# Side-chain changes in an antibody Fv directed at MarR

Target, multiple antibiotic resistance protein MarR from Alphaproteobacteria: MANDTIADYLVYQVARAHRRLHGELDDLLQEEGVQVEHWRVLDILSDGRGRSMGELASLVLMNHPALTKMLDKMVSNALVHRLPDINDARRVLVFITESGRALHDRIKEAVDAHDEALNRKLGKRDVARLKQILDTLDHAN

Starting Fv, numbered sequentially along each chain: VH: QVQLVQSGAEVKKPGASVKVSCKASGYTFTRYSMNWVRQAPGQGLEWMGEIYAGPLGIYYDEKFQGRVTMTRDTSISTAYMELSRLRSDDTAVYYCARVGYSGDSALAYWGQGTTVTVSS VL: DIQMTQSPSFLSASVGDRVTITCRASQSSDNELAWYQQKPEKAPKRLIYKASNLDSGVPSRFSGSGSGTEFTLTISSLQPEDFATYYCQQYWTRTITFGQGTKLEIK

Folding the sequences together gives this model.
Amino acid sequence: MANDTIADYLVYQVARAHRRLHGELDDLLQEEGVQVEHWRVLDILSDGRGRSMGELASLVLMNHPALTKMLDKMVSNALVHRLPDINDARRVLVFITESGRALHDRIKEAVDAHDEALNRKLGKRDVARLKQILDTLDHAN
Amino acid sequence: QVQLVQSGAEVKKPGASVKVSCKASGYTFTRYSMNWVRQAPGQGLEWMGEIYAGPLGIYYDEKFQGRVTMTRDTSISTAYMELSRLRSDDTAVYYCARVGYSGDSALAYWGQGTTVTVSS
Amino acid sequence: DIQMTQSPSFLSASVGDRVTITCRASQSSDNELAWYQQKPEKAPKRLIYKASNLDSGVPSRFSGSGSGTEFTLTISSLQPEDFATYYCQQYWTRTITFGQGTKLEIK
Repeated sequence: MANDTIADYLVYQVARAHRRLHGELDDLLQEEGVQVEHWRVLDILSDGRGRSMGELASLVLMNHPALTKMLDKMVSNALVHRLPDINDARRVLVFITESGRALHDRIKEAVDAHDEALNRKLGKRDVARLKQILDTLDHAN
Repeated sequence: QVQLVQSGAEVKKPGASVKVSCKASGYTFTRYSMNWVRQAPGQGLEWMGEIYAGPLGIYYDEKFQGRVTMTRDTSISTAYMELSRLRSDDTAVYYCARVGYSGDSALAYWGQGTTVTVSS
Repeated sequence: DIQMTQSPSFLSASVGDRVTITCRASQSSDNELAWYQQKPEKAPKRLIYKASNLDSGVPSRFSGSGSGTEFTLTISSLQPEDFATYYCQQYWTRTITFGQGTKLEIK
């Protein structure tokens, strides 16, 4: 069976699903004045550990120039700050601030409730299967 | 702290519609869905559907598709369930219910129930 | 849809007895299974979620176990206030389904 339209391609379907899901979460976070990527930075740093630019870029799924621009804005808003790595002075680590943690904690319940509601809408059995398939695409040899 | 307070008992004739309300308090209403469950006299529990938070929409159990409408009014933190073309076997107690917090998708919080009686 | 079948449908037991109610699913429900207690003319009260997590305020004599297709609710020492109907509920699939109920009578 050949692919009759662009929408028949798996890569296209995944891109469209990402666009929809990302947009829904972005709309949720708009009430808090936060973008999805800001949330990801705050959540990653919420354990109190510093991360290098490279570590963050990989985890937030952003290229370095875009992440740098976003982090500069987050620093100016006192949500994160940069410090030299105590164990390697050649590195600069990004840390969450008290203000960043307060923002994270304020929005975490909403994000978790949204994710759980999405899982229920799709059915948790199907979501579990989907996550297995996505993991195969992302991390399998 | 979570409270779900439902509208009072209703008596309806076959063919009519009924609209049950569920006023929520003690949590951020817009962040959680609302479920509806009914129980006919002497019978078990029957899930009717869920109105999801935000843009996620609504899912009705197939048995009620076409007769049930779930809505909500976020300005007064109230959910509604309307059942149309009522039949005598729609006589039941109707409950609203909400899932638990964080990773808990089972129905944790229940309204007091609304008795709907359908008789000629 | 996943069909949930409880056994027994009716159970008579004495105060102090150990009581076990079984819920069987027509397909795996993983561990997404809850137990409810319902007394006459009252809303259901949740006892257990995710098969084995005891809800806050529920006496420790209640416990749940199982996964997949078979789940049990156990009352280790039956009390007079435990007279009620008990329901299991799966929430693994999009359509939520309940067992038909087990009516527990004391005596």

All structures described here, and all gains, losses and neutral outcomes, were computed rather than measured.

## 1. Heavy-chain Val99→Glu

Heavy-chain Val99, in CDR-H3, rested against target Arg120. Following its change to glutamate, predicted binding was greatly reduced, and no reliable complex could be modelled. Although an acid might seem a natural partner for arginine, the cost of burying a charge here probably outweighed any attraction.

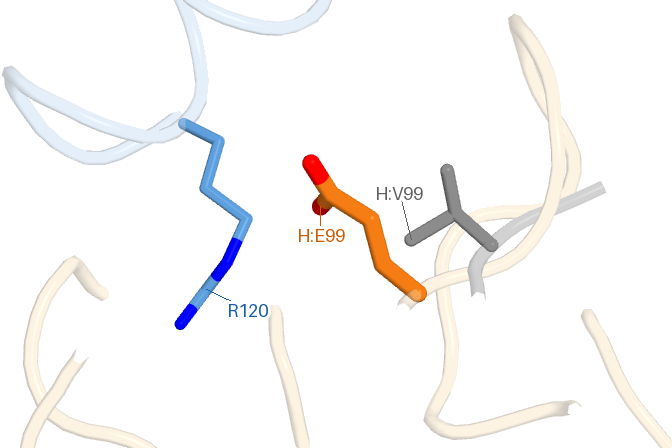
Heavy-chain Val99→Glu beside target Arg120, with the old side chain in gray, the new one in orange and the target in blue. Here and below, any dashes link polar atoms that lie close in one sampled model; the text counts only contacts that most of the models share.

## 2. Heavy-chain Ser105→Thr

Heavy-chain Ser105, in CDR-H3, hydrogen-bonded to target Glu116 and Lys124 and touched Arg120. After the change to threonine, the binder was predicted to hold the target about as tightly as the incumbent, still the starting design, which was retained. Threonine touched the same residues but lost the bond to Glu116, while light-chain Thr93 and Arg94 gained backbone hydrogen bonds to target Arg120. These differences may have cancelled.

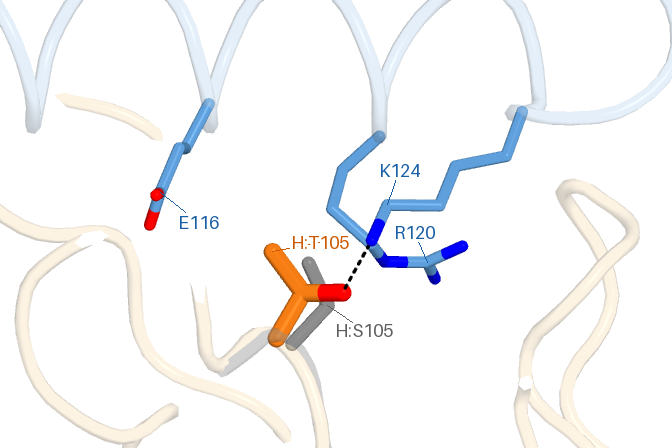
Heavy-chain Ser105→Thr with target Glu116, Arg120 and Lys124.

## 3. Heavy-chain Arg31→Leu

Heavy-chain Arg31, in CDR-H1, formed a salt bridge with target Glu32 and touched Ala110. The leucine candidate was a tighter predicted binder and became the incumbent. Leu31 lay against target Glu109 and Ala110, while heavy-chain Tyr101 lost contact with that glutamate. Nonpolar contact with this helix was apparently worth more than the salt bridge.

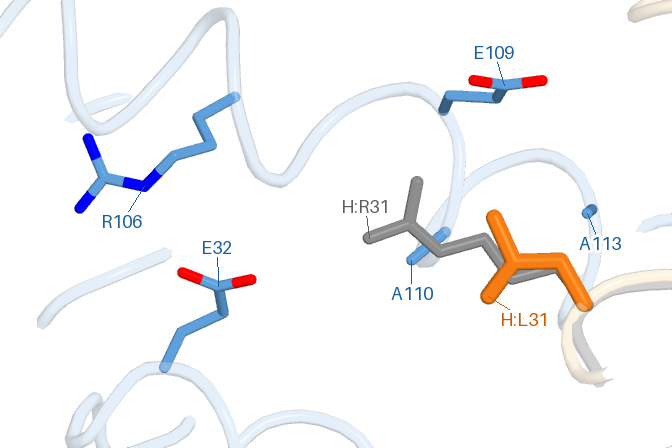
Heavy-chain Arg31→Leu with target Glu32, Glu109 and Ala110.

## 4. Heavy-chain Leu31→Phe

Heavy-chain Leu31, which touched target Glu109 and Ala110, was changed to phenylalanine. Carrying this change, the binder was expected to attach with about equal firmness, and leucine stayed. The ring reached the same residues, while heavy-chain Tyr52 and Leu56 lost packing against target Arg120 and Lys121, respectively. The extra bulk seemed to offer no net advantage.

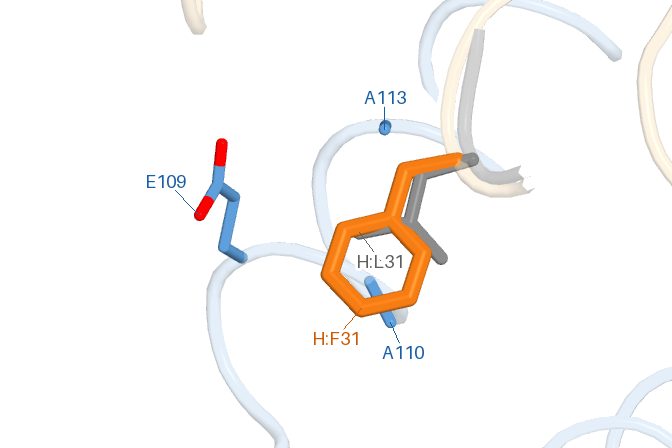
Heavy-chain Leu31→Phe with target Glu109, Ala110 and Ala113.

## 5. Heavy-chain Val99→Glu and Asp104→Lys, light-chain Trp92→Ser

Heavy-chain Val99 touched target Arg120, whereas heavy-chain Asp104 had no consistent target contact. Light-chain Trp92, in CDR-L3, lay across target Lys124, Arg125 and Ala128, with main-chain hydrogen bonds to Lys124 and Arg125. Following the three changes, predicted binding fell sharply, and the incumbent stood. No dependable structure emerged. Glu99 had been damaging alone and could account for the loss, leaving the effects of the other changes unresolved.

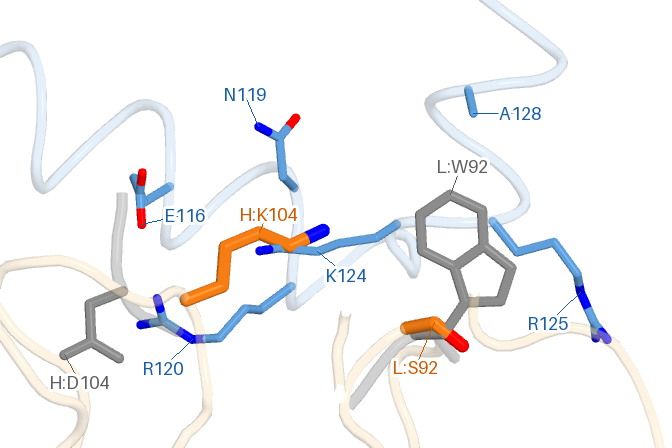
Light-chain Trp92→Ser and heavy-chain Asp104→Lys, overlaid on the earlier design's pose, with target Glu116, Arg120, Lys124 and Arg125.

## 6. Heavy-chain Ser102→Asn, light-chain Trp92→Glu and Arg94→Gln

Heavy-chain Ser102, in CDR-H3, grazed target Asp112 and Glu116. Light-chain Trp92 covered target Lys124, Arg125 and Ala128, and light-chain Arg94 leaned on target Lys121. After these changes, the modelled hold was far looser than the incumbent's, and the candidate was dropped. The binder could not be placed with confidence. Loss of the tryptophan ring was a plausible cause, but no change was isolated.

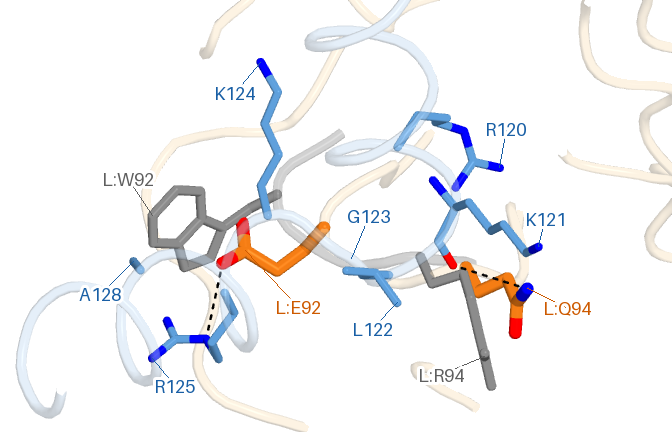
Light-chain Trp92→Glu and Arg94→Gln with target Lys121, Lys124, Arg125 and Ala128.

## 7. Heavy-chain Pro55→Asn

Heavy-chain Pro55, in CDR-H2, sat against target Glu24. The asparagine candidate was a looser predicted binder than the incumbent and was not kept. Asn55 found no lasting partner. Heavy-chain Leu31 and Tyr32 lost packing against target Glu109, and heavy-chain Ser33 lost its hydrogen bond to target Arg120. New contacts, including a hydrogen bond from heavy-chain Ser102 to target Asp112, apparently did not compensate. Proline's rigidity may have helped seat the neighbouring loops.

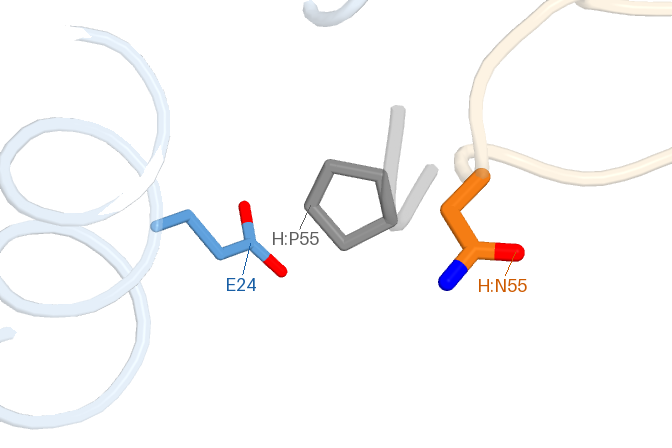
Heavy-chain Pro55→Asn with target Glu24.

## 8. Heavy-chain Ser102→Phe

Heavy-chain Ser102 made only glancing contact with target Asp112 and Glu116. Carrying phenylalanine there, the binder was expected to attach much less firmly, so serine remained. No trustworthy complex was available to explain the loss. A large nonpolar ring may have fitted poorly beside this acidic surface, at least with the rest of the loop unchanged.

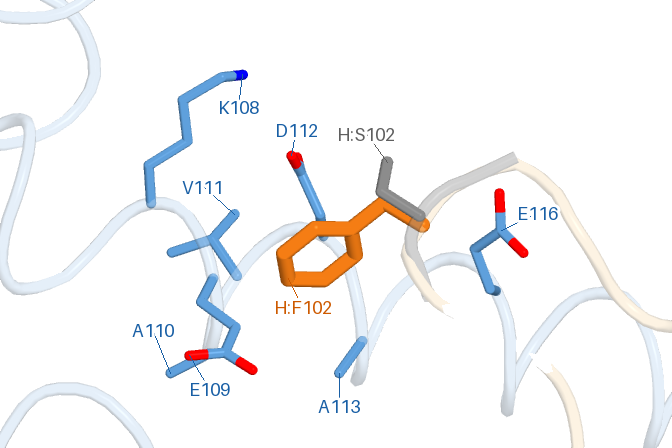
Heavy-chain Ser102→Phe, overlaid on the earlier design's pose, with target Glu109, Asp112, Ala113 and Glu116.

## 9. Heavy-chain Gly103→Tyr

Heavy-chain Gly103, in CDR-H3, offered only a backbone hydrogen bond to target Glu116. Following the change to tyrosine, predicted binding was enhanced, and the candidate became the incumbent. Tyr103 kept that bond, spread over target Asp112, Asp115 and Glu116, and hydrogen-bonded to Asp115, although heavy-chain Tyr52 lost contact with target Arg120. Tyrosine probably suited this acidic helix face because it combined a broad ring with a hydrogen-bond donor.

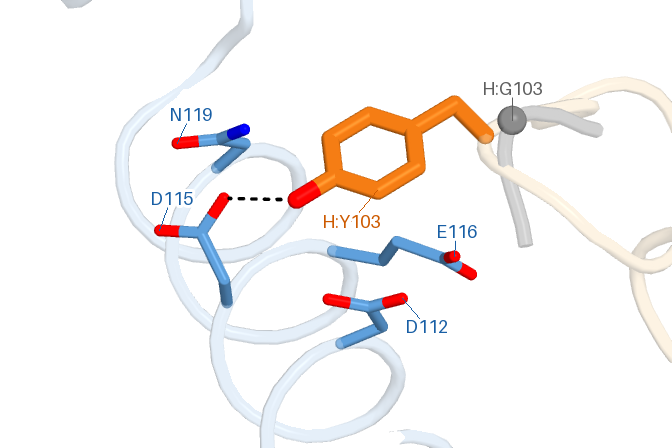
Heavy-chain Gly103→Tyr with target Asp112, Asp115, Glu116 and Asn119.

## 10. Heavy-chain Glu50→Gln

Heavy-chain Glu50, in CDR-H2, formed a salt bridge with target Arg120. After the change to glutamine, the binder was predicted to hold far more loosely than the incumbent, which was retained. No convincing bound arrangement was found. Because glutamine preserves glutamate's size but removes its charge, the result suggested that this ion pair anchored the interface.

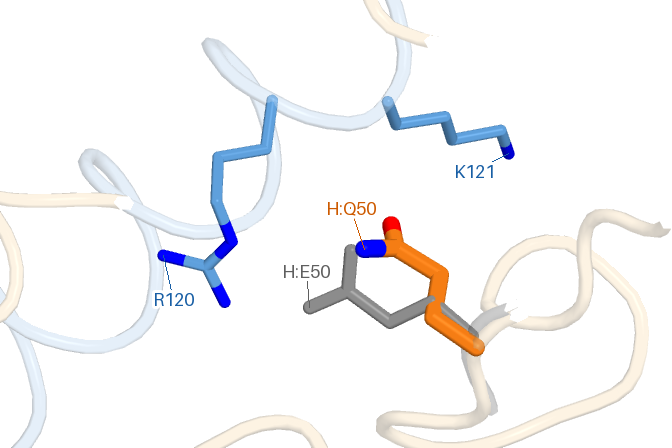
Heavy-chain Glu50→Gln, overlaid on the earlier design's pose, with target Arg120 and Lys121.

## 11. Heavy-chain Ser33→Asn and Val99→Leu, light-chain Tyr91→Gly

Heavy-chain Ser33, in CDR-H1, hydrogen-bonded to target Arg120, which heavy-chain Val99 also touched. Light-chain Tyr91, in CDR-L3, brushed target Lys124. The candidate combining these changes was a tighter predicted binder than the incumbent, and all three were carried forward.

Asn33 met target Ala117, Leu99 stayed against target Arg120, and Gly91 made only marginal contact. Heavy-chain Glu50 and Tyr52 gained packing against Arg120, and heavy-chain Tyr103 gained a backbone hydrogen bond to target Lys124. Some contacts lapsed, including that of Tyr103 with target Asp112. A closer fit around Arg120 may explain the gain, but no single change could be credited.

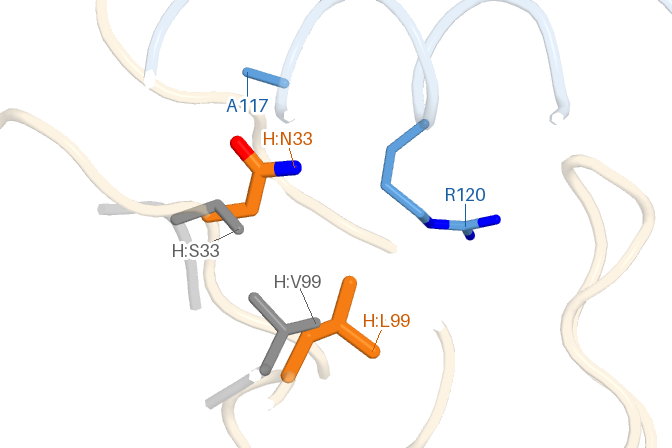
Heavy-chain Ser33→Asn and Val99→Leu with target Ala117 and Arg120.

## 12. Heavy-chain Asn33→Met, Ser102→His and Ser105→Tyr

In the heavy chain, Asn33 touched target Ala117, Ser102 skimmed target Glu116, and Ser105 rested on target Lys124. Carrying the three changes, the binder was expected to attach less firmly, and the incumbent stood. Met33 reached target Ala117 and Arg120, His102 made a backbone hydrogen bond to target Glu116, and Tyr105 met target Asn119, Arg120 and Lys124. However, heavy-chain Tyr52 exchanged target Arg120 and Lys121 for Ala117, and heavy-chain Leu56 lost its backbone bond to Lys121. Together, the larger side chains may have displaced CDR-H2.

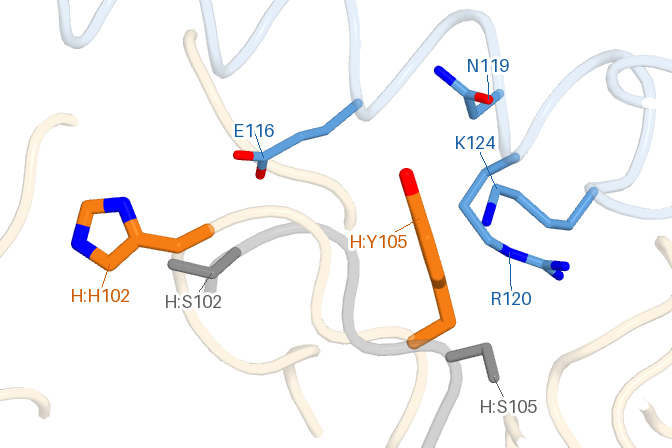
Heavy-chain Ser105→Tyr and Ser102→His with target Glu116, Asn119, Arg120 and Lys124.

## 13. Light-chain Trp92→Asp

Light-chain Trp92 lay over target Lys124, Arg125 and Ala128 and bonded to the target's backbone. The aspartate candidate was a looser predicted binder than the incumbent and was discarded. Asp92 preserved the main-chain hydrogen bonds to target Lys124 and Arg125 but lost the packing. This basic patch appeared to favor a broad aromatic surface over a small complementary charge.

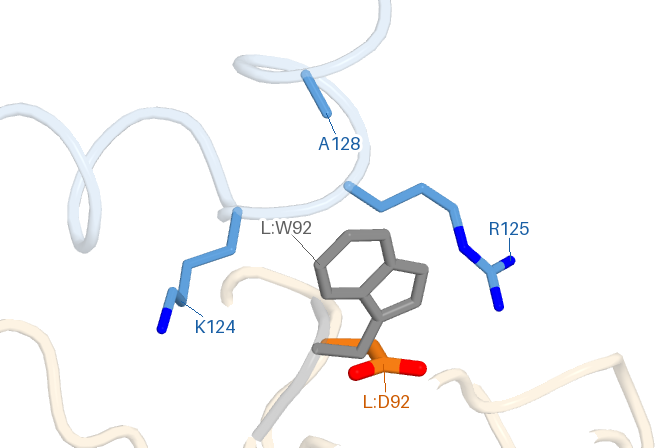
Light-chain Trp92→Asp with target Lys124, Arg125 and Ala128.

## 14. Heavy-chain Tyr32→Phe and Tyr103→Met, light-chain Ile96→Leu

Heavy-chain Tyr32, in CDR-H1, hydrogen-bonded to target Glu109 and touched Ala113. Heavy-chain Tyr103 covered target Asp115, Glu116 and Asn119, with its side chain bonded to Asp115. Light-chain Ile96, in CDR-L3, touched target Arg120. Following the three changes, predicted binding was reduced, and none was kept.

Phe32 and Leu96 retained their packing partners, while Met103 kept only contact with target Glu116 and a backbone bond to Lys124. The loss of hydroxyl bonds to target Glu109 and Asp115 was a likely cause, although the contributions could not be separated.

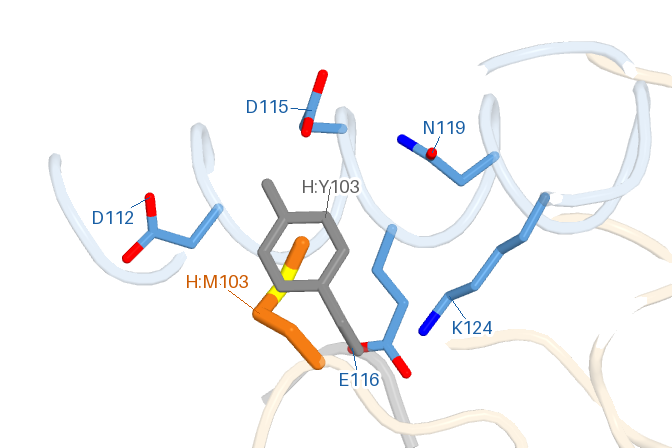
Heavy-chain Tyr103→Met with target Asp115, Glu116, Asn119 and Lys124.

## 15. Heavy-chain Leu31→Trp, Leu56→Arg and Ser105→Lys

In the heavy chain, Leu31 touched target Glu109 and Ala110, and Ser105 touched target Lys124. Heavy-chain Leu56, in CDR-H2, nestled among target His114, Ala117 and Lys121. After the changes, the predicted hold was far looser than that of the incumbent, which remained. The complex could not be modelled reliably. New positive charges near target Lys121 and Lys124 may have been repelled, but added bulk could also have contributed.

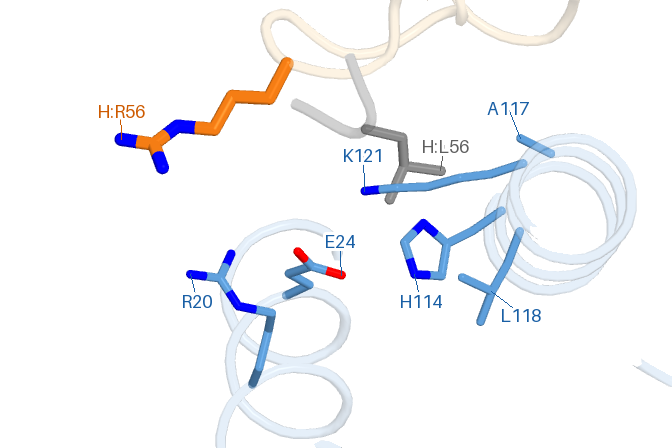
Heavy-chain Leu56→Arg, overlaid on the earlier design's pose, with target His114, Ala117, Leu118 and Lys121.

## 16. Heavy-chain Leu99→Trp, Ser102→Tyr and Tyr103→Asn

In the heavy chain, Leu99 touched target Arg120, Ser102 grazed target Glu116, and Tyr103 engaged target Asp115, Glu116, Asn119 and Lys124. The resulting candidate was a looser predicted binder than the incumbent and was set aside. Trp99 reached target Glu116 and Arg120, and Tyr102 lay against target Asp112 and Glu116, so a ring could fit at position 102 in this altered loop. Asn103 made only faint contact. The new rings probably failed to replace what Tyr103 had supplied, though no change was tested alone.

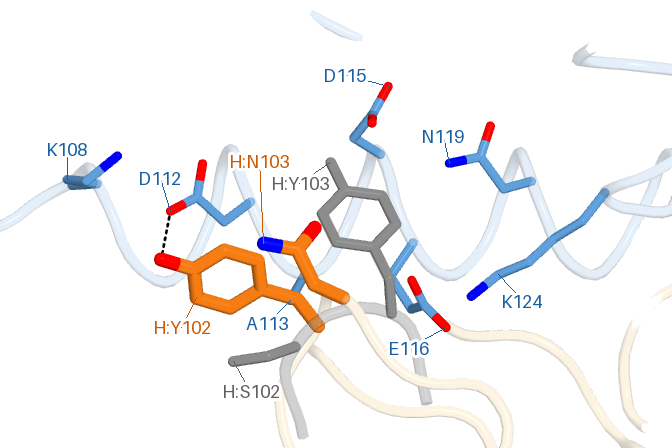
Heavy-chain Tyr103→Asn and Ser102→Tyr with target Asp112, Asp115, Glu116 and Lys124.

## Best design and predicted preferences

Candidate 11 was the best overall, with a confidently modelled interface and much stronger predicted binding than the starting Fv. It carried heavy-chain Arg31→Leu, Ser33→Asn, Val99→Leu and Gly103→Tyr, together with light-chain Tyr91→Gly.

Final sequence: VH: QVQLVQSGAEVKKPGASVKVSCKASGYTFTLYNMNWVRQAPGQGLEWMGEIYAGPLGIYYDEKFQGRVTMTRDTSISTAYMELSRLRSDDTAVYYCARLGYSYDSALAYWGQGTTVTVSS VL: DIQMTQSPSFLSASVGDRVTITCRASQSSDNELAWYQQKPEKAPKRLIYKASNLDSGVPSRFSGSGSGTEFTLTISSLQPEDFATYYCQQGWTRTITFGQGTKLEIK

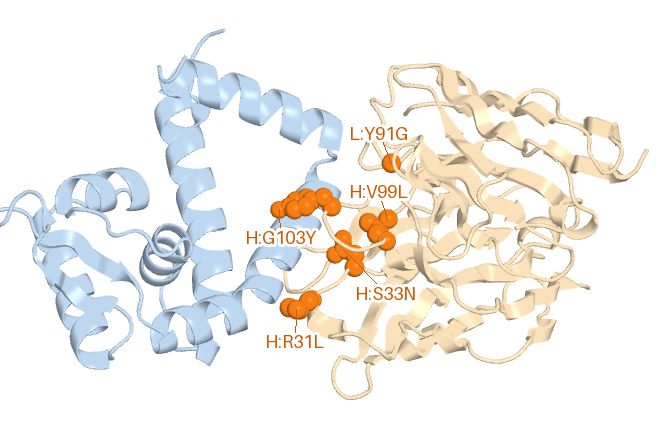
The final complex, with the target in pale blue, the binder in pale orange and side chains that differ from the start as orange spheres.

Around target Arg120, the predictions favored a negative charge at heavy-chain position 50 and an aliphatic side chain, valine or leucine, at heavy-chain 99. Along the acidic helix face, they favored leucine or phenylalanine at heavy-chain 31 and tyrosine at heavy-chain 103. Tryptophan was preferred at light-chain 92, against target Lys124, Arg125 and Ala128, and proline at heavy-chain 55. Serine or threonine served at heavy-chain 105. Support for heavy-chain Tyr32, Asn33 and Leu56 and light-chain Gly91 came only from combined changes.

The predictions disfavored neutralizing heavy-chain Glu50, placing acids at heavy-chain 99 or light-chain 92 despite the nearby positive charges, and putting phenylalanine at heavy-chain 102. Less certainly, they also disfavored basic side chains facing target Lys121 and Lys124.